# Nanobody design against a DUF86 domain-containing protein

The target was a DUF86 domain-containing protein, or possibly one domain of it.

Target sequence: MDTTESILTSVKKLLGIDESYTHFDADLIMHINSVFSILGQMGVGPKKGFAISGADEKWSDFLEDDPGRLALVKSYMHLKVRLLFDLPTASSAVDAMNRQISEFEWRLFVAADNAAREGESQNG

Starting nanobody (VHH, 123 residues): QVQLVESGGGLAKPGGSLRLSCVATGTIFYIRLMGWYRQAPGKDRELVAEIIRGGIAYYADSVKGRFTISRDDAKNAVYLQMSDLKSEDTAVYYCNIQIRLSELNLGDTEDYWGQGTRVTVSS

This is the structural model for those sequences.
């Protein structure tokens, strides 16, 4: 919720991993950065790309002053990382998560495309 | 209500191999994390390896490349394949599992421990 919140810490919290439990941090960082790469390909976030290296990077470093888009990004990140890190037992739950991921990807792409068009209109 | 049964310990020569097994029985909703700890005489208990349900594993530096952890969720079992054994690996090995109590609060967990299986590595 807080845009100044640590990306790594917030992902761990949503997965139910205590902040002090660092054994999987390297693997989590790798997965989080994979999702940022996908987000970059969809036009979400900095044009140069985005990655984290530890607990210091914050959500506001990725996407400033757009709490609606950031909420979508956080939900998407959680679903993607959960599937890779802590898969639910039921196949129907996995299927529902994959459908939700597809919905969020479409929403994020549309939101990024609308923001780009609004910027072009103001300039052009 | 959850019981852990370890097996596979014993005597091995340096360079040898052993395979530890641990099976969890009882009323189990969801096992998130499974792992192996060890305690040598006069030393503190230390993590050897652990594996989450998604298959991501963590290894202590002292065993990387020699030990492999795996899990079989259909049997609620965790295994430790121990290769290239050294005298330093002599210890009582303990199985540990972390059971998730709720899908609504993923951090709501409870830990269970086995009674241990002895591994002795000597010539």
């Amino acid at each position: 919720m807080d845009t100044t919140e640590s990306i790594l810490t917030s992902v761990k919290k949503l997965l139910g991993i205590d902040e002090s439990y660092t054994h999987f941090d390297a693997d989590l960082i790798m997965h989080i950065n994979s999702v940022f790469s996908i987000l970059g390909q969809m036009g979400v976030g900095p044009k140069k790309g985005f990655a984290i290296s530890g607990a210091d990077e914050k959500w506001s470093d990725f996407l400033e002053d757009d709490p609606g888009r950031l909420a979508l990004v956080k939900s998407y990140m959680h679903l993607k990382v959960r599937l890779l890190f802590d898969l639910p037992t039921a196949s129907s739950a996995v299927d529902a998560m994959n459908r939700q991921i597809s919905e969020f990807e479409w929403r994020l792409f549309v939101a990024a495309d609308n923001a780009a068009r609004e910027g072009e209109s103001q300039n052009g | 209500q959850v019981q852990l049964v370890e097996s596979g310990g014993g005597l091995a020569k340096p360079g040898g191999s052993l395979r530890l097994s641990c099976v969890a029985t009882g009323t189990i909703f969801y096992i998130r994390l499974m792992g192996w700890y060890r305690q040598a005489p006069g030393k503190d208990r230390e993590l050897v390896a652990e594996i989450i349900r998604g298959g991501i594993a963590y290894y202590a530096d002292s065993v990387k490349g020699r030990f492999t952890i795996s899990r079989d969720d259909a049997k609620n079992a965790v295994y430790l394949q121990m290769s290239d054994l050294k005298s330093e690996d002599t210890a009582v090995y303990y199985c540990n599992i972390q059971i998730r109590l709720s899908e609504l609060n993923l951090g709501d967990t409870e830990d269970y421990w086995g009674q241990g299986t002895r591994v002795t590595v000597s010539s």

The target site combined helix residues (L14, L15, D27, H31, R82, L84, F85) with loop residues (G16, I17, Y21, H23, F24 and D86 to T89). Numbering is sequential along each chain and follows no antibody scheme. All structures and binding effects described here were computed, not measured in a laboratory.

## Trial 1: I56N and Y58F

Versus the running best, initially the starting design, I56N with Y58F was predicted to bind about equally well. In CDR2, N56 kept isoleucine's packing against target F24, D27 and F85 and added a hydrogen bond to H31. F58, lacking tyrosine's hydroxyl, lay against target F24 as well as H23. The extra contacts brought no clear benefit, and neither mutation was kept.

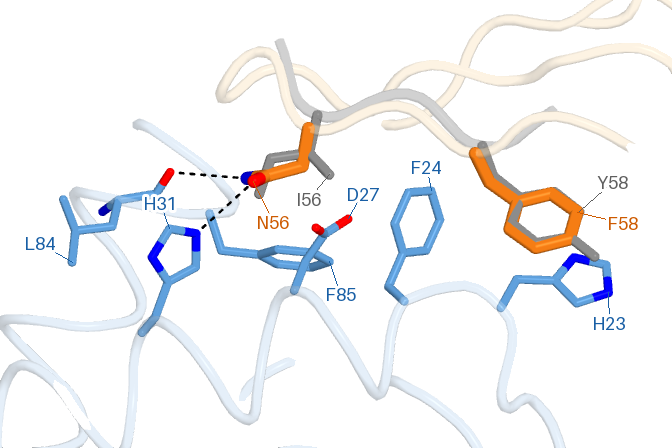
I56N and Y58F near target H23, F24, D27, H31 and F85, with old side chains gray, new ones orange and target residues blue. These views use one predicted model apiece and draw its polar contacts as dashes; the text follows the consensus of the predictions, so the two can differ.

## Trial 2: R32K, R53K and A57S

Under the R32K, R53K and A57S variant, interaction with the target was predicted to be disfavoured. R32 in CDR1 had hydrogen-bonded to the backbone of target L15 and G16, while R53 and A57 in CDR2 only grazed the surface. Lysine may have been unable to reproduce arginine's backbone bonds, but the variant could not be placed reliably and was dropped.

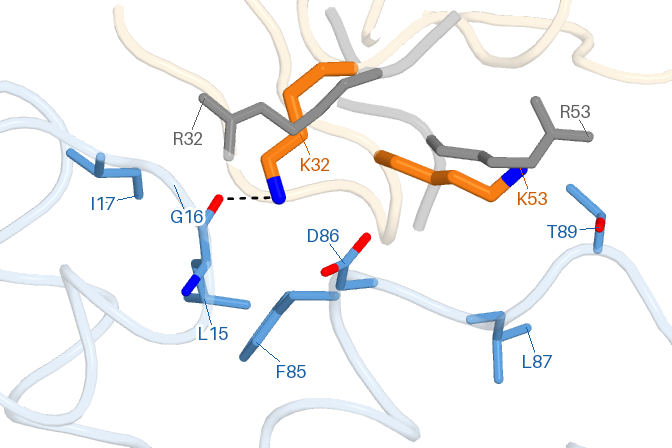
R32K and R53K near target L15, G16, D86, L87 and T89.

## Trial 3: G107S

Under G107S, the modelled interface became neither stronger nor weaker. Serine turned a marginal contact between CDR3 and target G16 into closer packing. The small side chain apparently fitted without adding much, so glycine stayed.

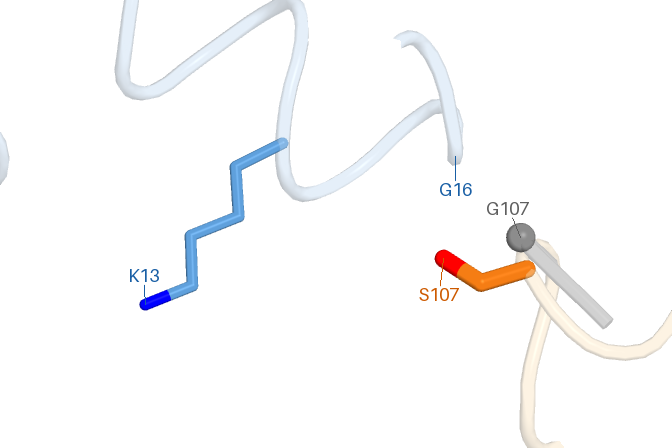
G107S beside target K13 and G16.

## Trial 4: L33I and E103Y

In terms of predicted binding, L33I with E103Y made the binder far inferior to the running best. L33 in CDR1 had rested on target F24, and E103 in CDR3 had formed a salt bridge with target R82. Losing that charge pair, or branching the side chain nearer the backbone at 33, could have been responsible. No dependable complex emerged, and the pair was discarded.

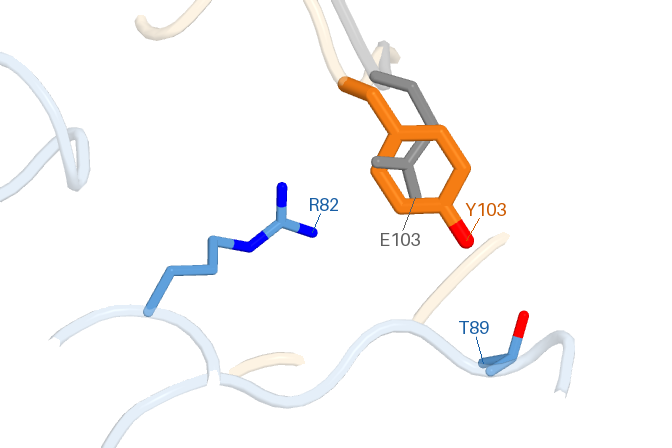
E103Y overlaid on the earlier design's pose, near target R82 and T89.

## Trial 5: R53S and L106V

R53S with L106V was expected to weaken the complex. S53 made a hydrogen bond to target D86, which arginine had only brushed. In CDR3, the shorter V106 kept target L15 but touched G16 in place of R82. Leucine's reach may have mattered, although the two mutations were not separated. Neither was kept.

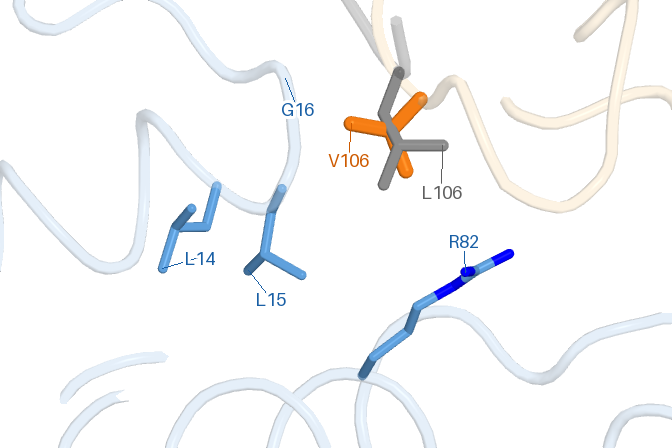
L106V among target L14, L15, G16 and R82.

## Trial 6: I52T, I56V and L104D

Versus the running best, the I52T, I56V and L104D variant was predicted to bind worse. Both CDR2 isoleucines had packed against target F24 and F85, whereas L104 in CDR3 had no consistent partner. Trimming both isoleucines together perhaps left those rings less well covered, but the variant's placement was uncertain. The starting design remained the running best.

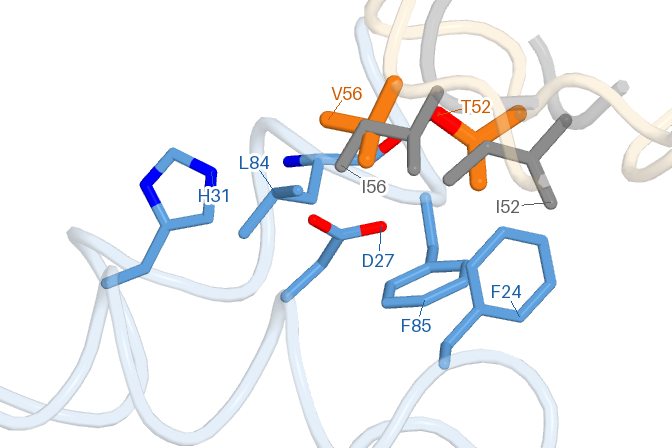
I52T and I56V near target F24, D27 and F85.

## Trial 7: Y58T and G107N

With Y58T and G107N, the computed interaction was strongly disfavoured. Y58 had leaned on target H23, which a short threonine might not reach, and asparagine added bulk where G107 had skimmed target G16. Without a reliable model of the complex, either explanation remained possible. Both mutations were dropped.

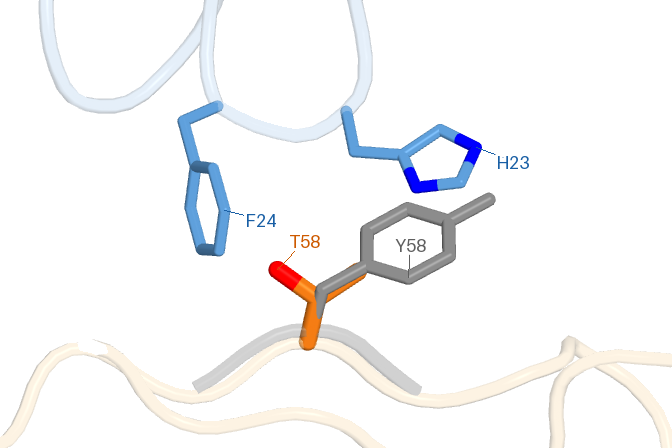
Y58T overlaid on the earlier design's pose, beside target H23 and F24.

## Trial 8: E50N, R53L and E103W

Under E50N, R53L and E103W, the predicted interface became much weaker. E50 in CDR2 had hydrogen-bonded to target Y21 and H23 and lain against F24, E103 had paired with target R82, and R53 had been peripheral. Removing both carboxylates plausibly cost polar anchors on either side of the site. The variant had no well-defined binding mode and was set aside.

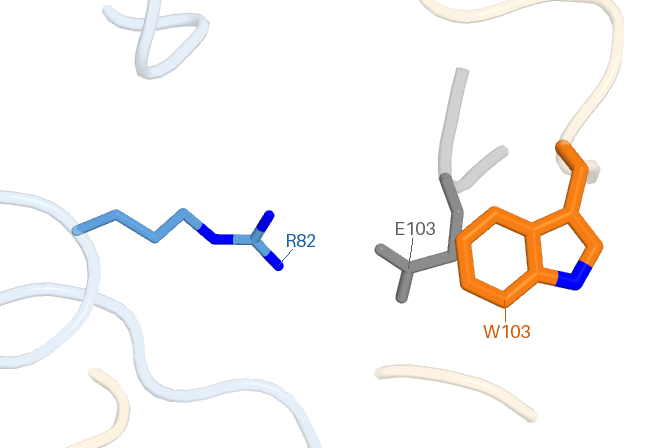
E103W overlaid on the earlier design's pose, beside target R82.

## Trial 9: L33F and Y58M

In terms of predicted binding, L33F with Y58M made the binder superior to the running best. Where leucine had met only target F24, F33 also reached I17 and Y21. The flexible M58 kept target H23 and added F24, and binder R32 gained a salt bridge with target D86. Fuller coverage of this largely aromatic patch probably helped, and both mutations were carried forward.

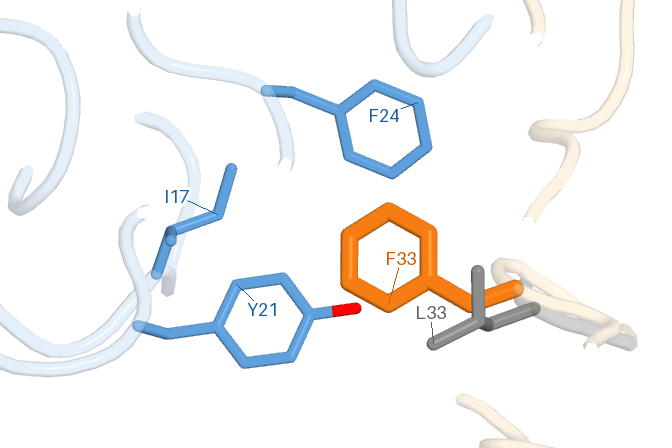
L33F beside target I17, Y21 and F24.

## Trial 10: R53Y and R100P

R53Y with R100P was expected to weaken the complex greatly. R53 had made only glancing contact with target F85 and T89, but R100 in CDR3 had formed a salt bridge with target D86, despite lying near the like-charged R82. Proline removed that charge and may also have distorted the loop. No trustworthy complex was obtained, and the pair was dropped.

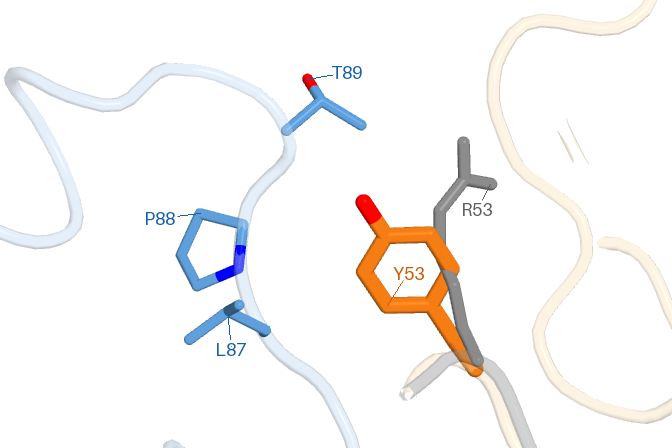
R53Y overlaid on the earlier design's pose, near target L87, P88 and T89.

## Trial 11: I56A

Versus the running best, I56A was predicted to bind about as well. Alanine gave up most of isoleucine's packing against target F24 and D27, which suggested that bulk here was dispensable in this design. With no gain, I56 stayed.

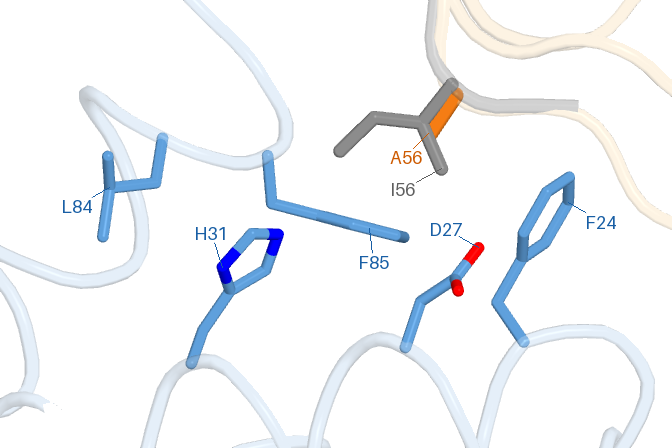
I56A near target F24, D27 and F85.

## Trial 12: Y30L

Under the Y30L variant, interaction with the target was predicted to be favoured. This CDR1 position kept its packing against target T89 but lost hydrogen bonds to D86 and the L87 backbone. Binder R53 took up a bond to that same backbone, so removing the ring may have given the arginine room. Y30L joined the running best.

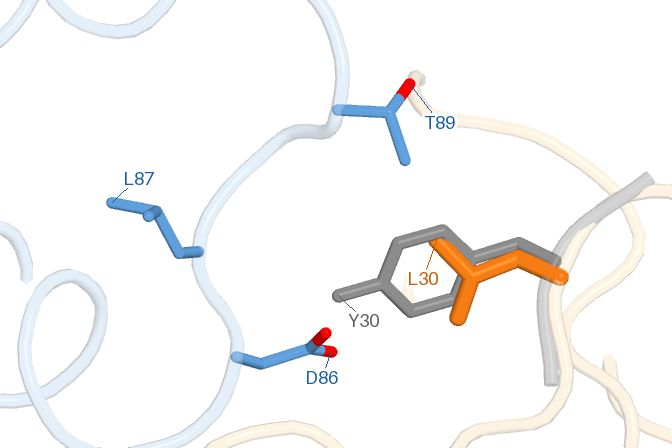
Y30L beside target D86, L87 and T89.

## Trial 13: L30E, F33Y and R100K

Under L30E, F33Y and R100K, the modelled interface became far weaker. E30 hydrogen-bonded to target T89 but put a negative charge near D86. Y33 kept target Y21 and F24 while losing I17 and F85, perhaps because its hydroxyl suited that nonpolar spot poorly. K100 preserved the salt bridge to target D86. Elsewhere, binder R32 stopped packing against target D86, and binder E103 lost a bond to the target T89 backbone. None of the mutations was kept.

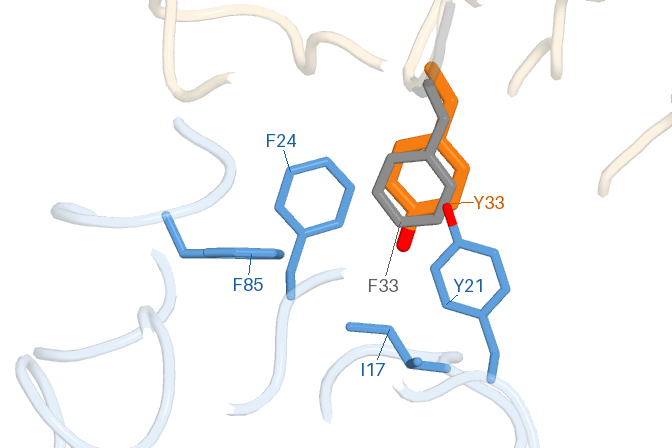
F33Y among target I17, Y21, F24 and F85.

## Trial 14: E50V and R53M

In terms of computed binding, E50V with R53M left the binder far inferior to the running best. Valine could not replace E50's hydrogen bonds to target Y21 and H23. Nor could methionine supply the salt bridge to target D86 and the L87 backbone bond that R53 now made. Either loss may explain why the variant found no clear placement, and it was discarded.

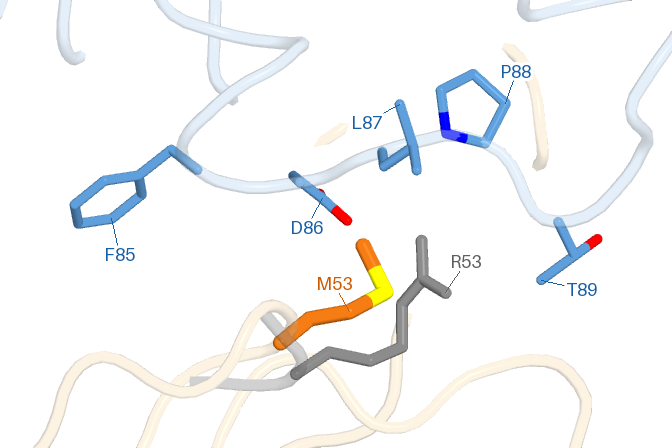
R53M overlaid on the earlier design's pose, near target F85 to T89.

## Trial 15: F33L and R100N

F33L with R100N was expected to weaken the complex severely. F33 had spanned target I17, Y21, F24 and F85, more than leucine had covered earlier, and neutral asparagine could not keep R100's salt bridge to target D86. Both losses were inferred, since the bound arrangement was uncertain. The running best was unchanged.

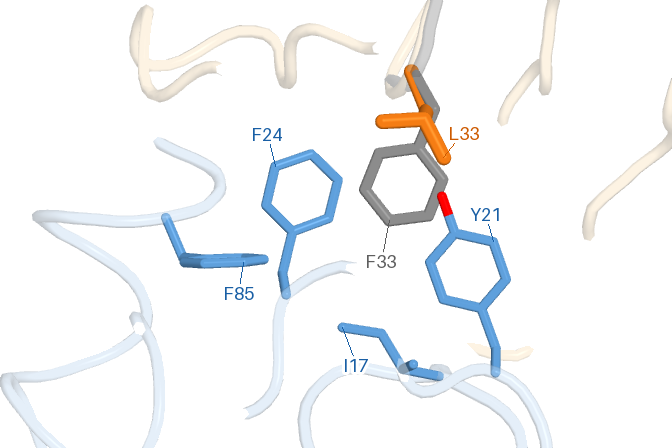
F33L overlaid on the earlier design's pose, among target I17, Y21, F24 and F85.

## Trial 16: E50F and R100S

Versus the running best, E50F with R100S was predicted to bind far worse. A bulky ring replaced the carboxylate that had engaged target Y21 and H23, and serine removed a positive partner of target D86. The variant could not be positioned with confidence and was dropped. Every variant altering binder E50 or R100 had fared much worse, though always alongside other mutations.

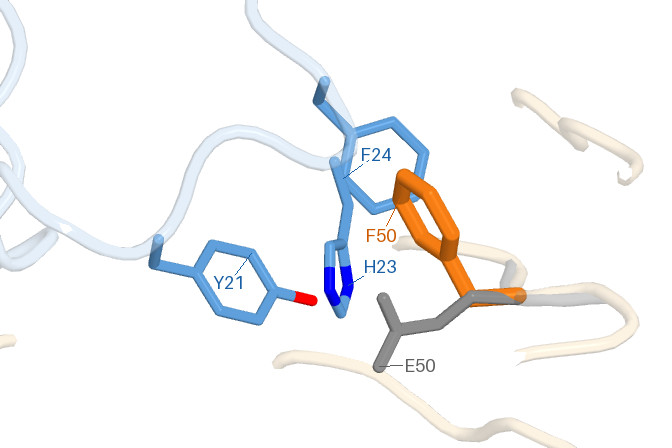
E50F overlaid on the earlier design's pose, beside target Y21, H23 and F24.

## Trial 17: L30Q, I52S and L104D

With L30Q, I52S and L104D, the computed interaction was favoured. Q30 exchanged packing for a hydrogen bond to target T89, without glutamate's charge. S52 stayed against target F24 and F85 and bonded to the F85 backbone, while D104, like leucine, had no lasting contact.

Binder G54 gained a backbone-to-backbone bond with target F85, binder Q98 bonded to target Y21, and binder R53 settled against target D86. Binder R32 lost its contacts with target D86 and the L15 backbone. The small serine may have let CDR2 sit closer, though no mutation was isolated and the earlier variant with threonine at 52 had fared worse. All three were carried forward.

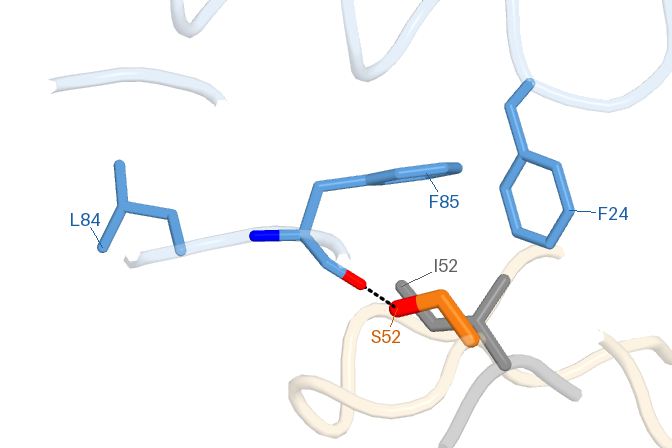
I52S beside target F24, L84 and F85.

## Trial 18: Q30Y and G107S

Under Q30Y and G107S, the predicted interface became weaker. Y30 packed against target D86 and T89 and regained its bonds to D86 and the L87 backbone, while binder R53 lost its hold on both D86 and L87. Binder R32 recovered contacts with target L15 and D86, but binder R100 again lay near target R82. S107 rested on target G16, as it had harmlessly in trial 3, so competition between Y30 and R53 seemed the likelier cause. Neither mutation was kept.

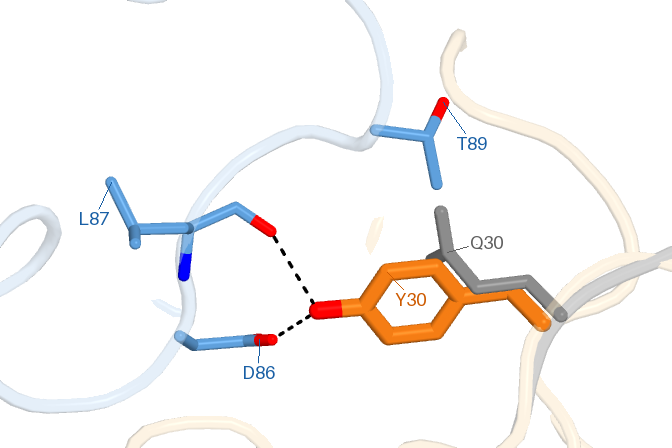
Q30Y beside target D86, L87 and T89.

## Final design: Y30Q, L33F, I52S, Y58M and L104D

The overall best came from trial 17. It was predicted to bind far better than the starting design, with a confidently modelled interface.

Final sequence: QVQLVESGGGLAKPGGSLRLSCVATGTIFQIRFMGWYRQAPGKDRELVAEISRGGIAMYADSVKGRFTISRDDAKNAVYLQMSDLKSEDTAVYYCNIQIRLSEDNLGDTEDYWGQGTRVTVSS

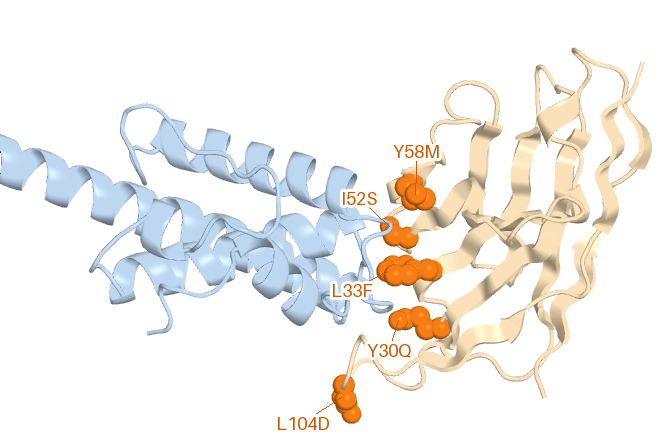
The final complex, with the target pale blue, the binder pale orange and side chains that differ from the start as orange spheres.

## What this target wants from a binder

The predictions favoured nonpolar cover for the target's aromatic patch: phenylalanine at binder 33 against I17, Y21, F24 and F85, together with methionine at 58 against H23 and F24. Binder L106 covered target L15 and R82. Serine at 52 accompanied hydrogen bonding from CDR2 to the target F85 backbone, while position 56 tolerated smaller or polar residues.

Around that patch, they favoured glutamate at binder 50 for target Y21 and H23, arginines at 53 and 100 for target D86, and a neutral, non-aromatic residue at 30 beside target T89. Binder E103 was also retained, ending against target P88 and T89.

The changes to avoid, inferred mostly from combined mutations, were tyrosine or a negative charge at binder 30, tyrosine at 33, aromatics at 103, and replacement of E50, R53 or R100.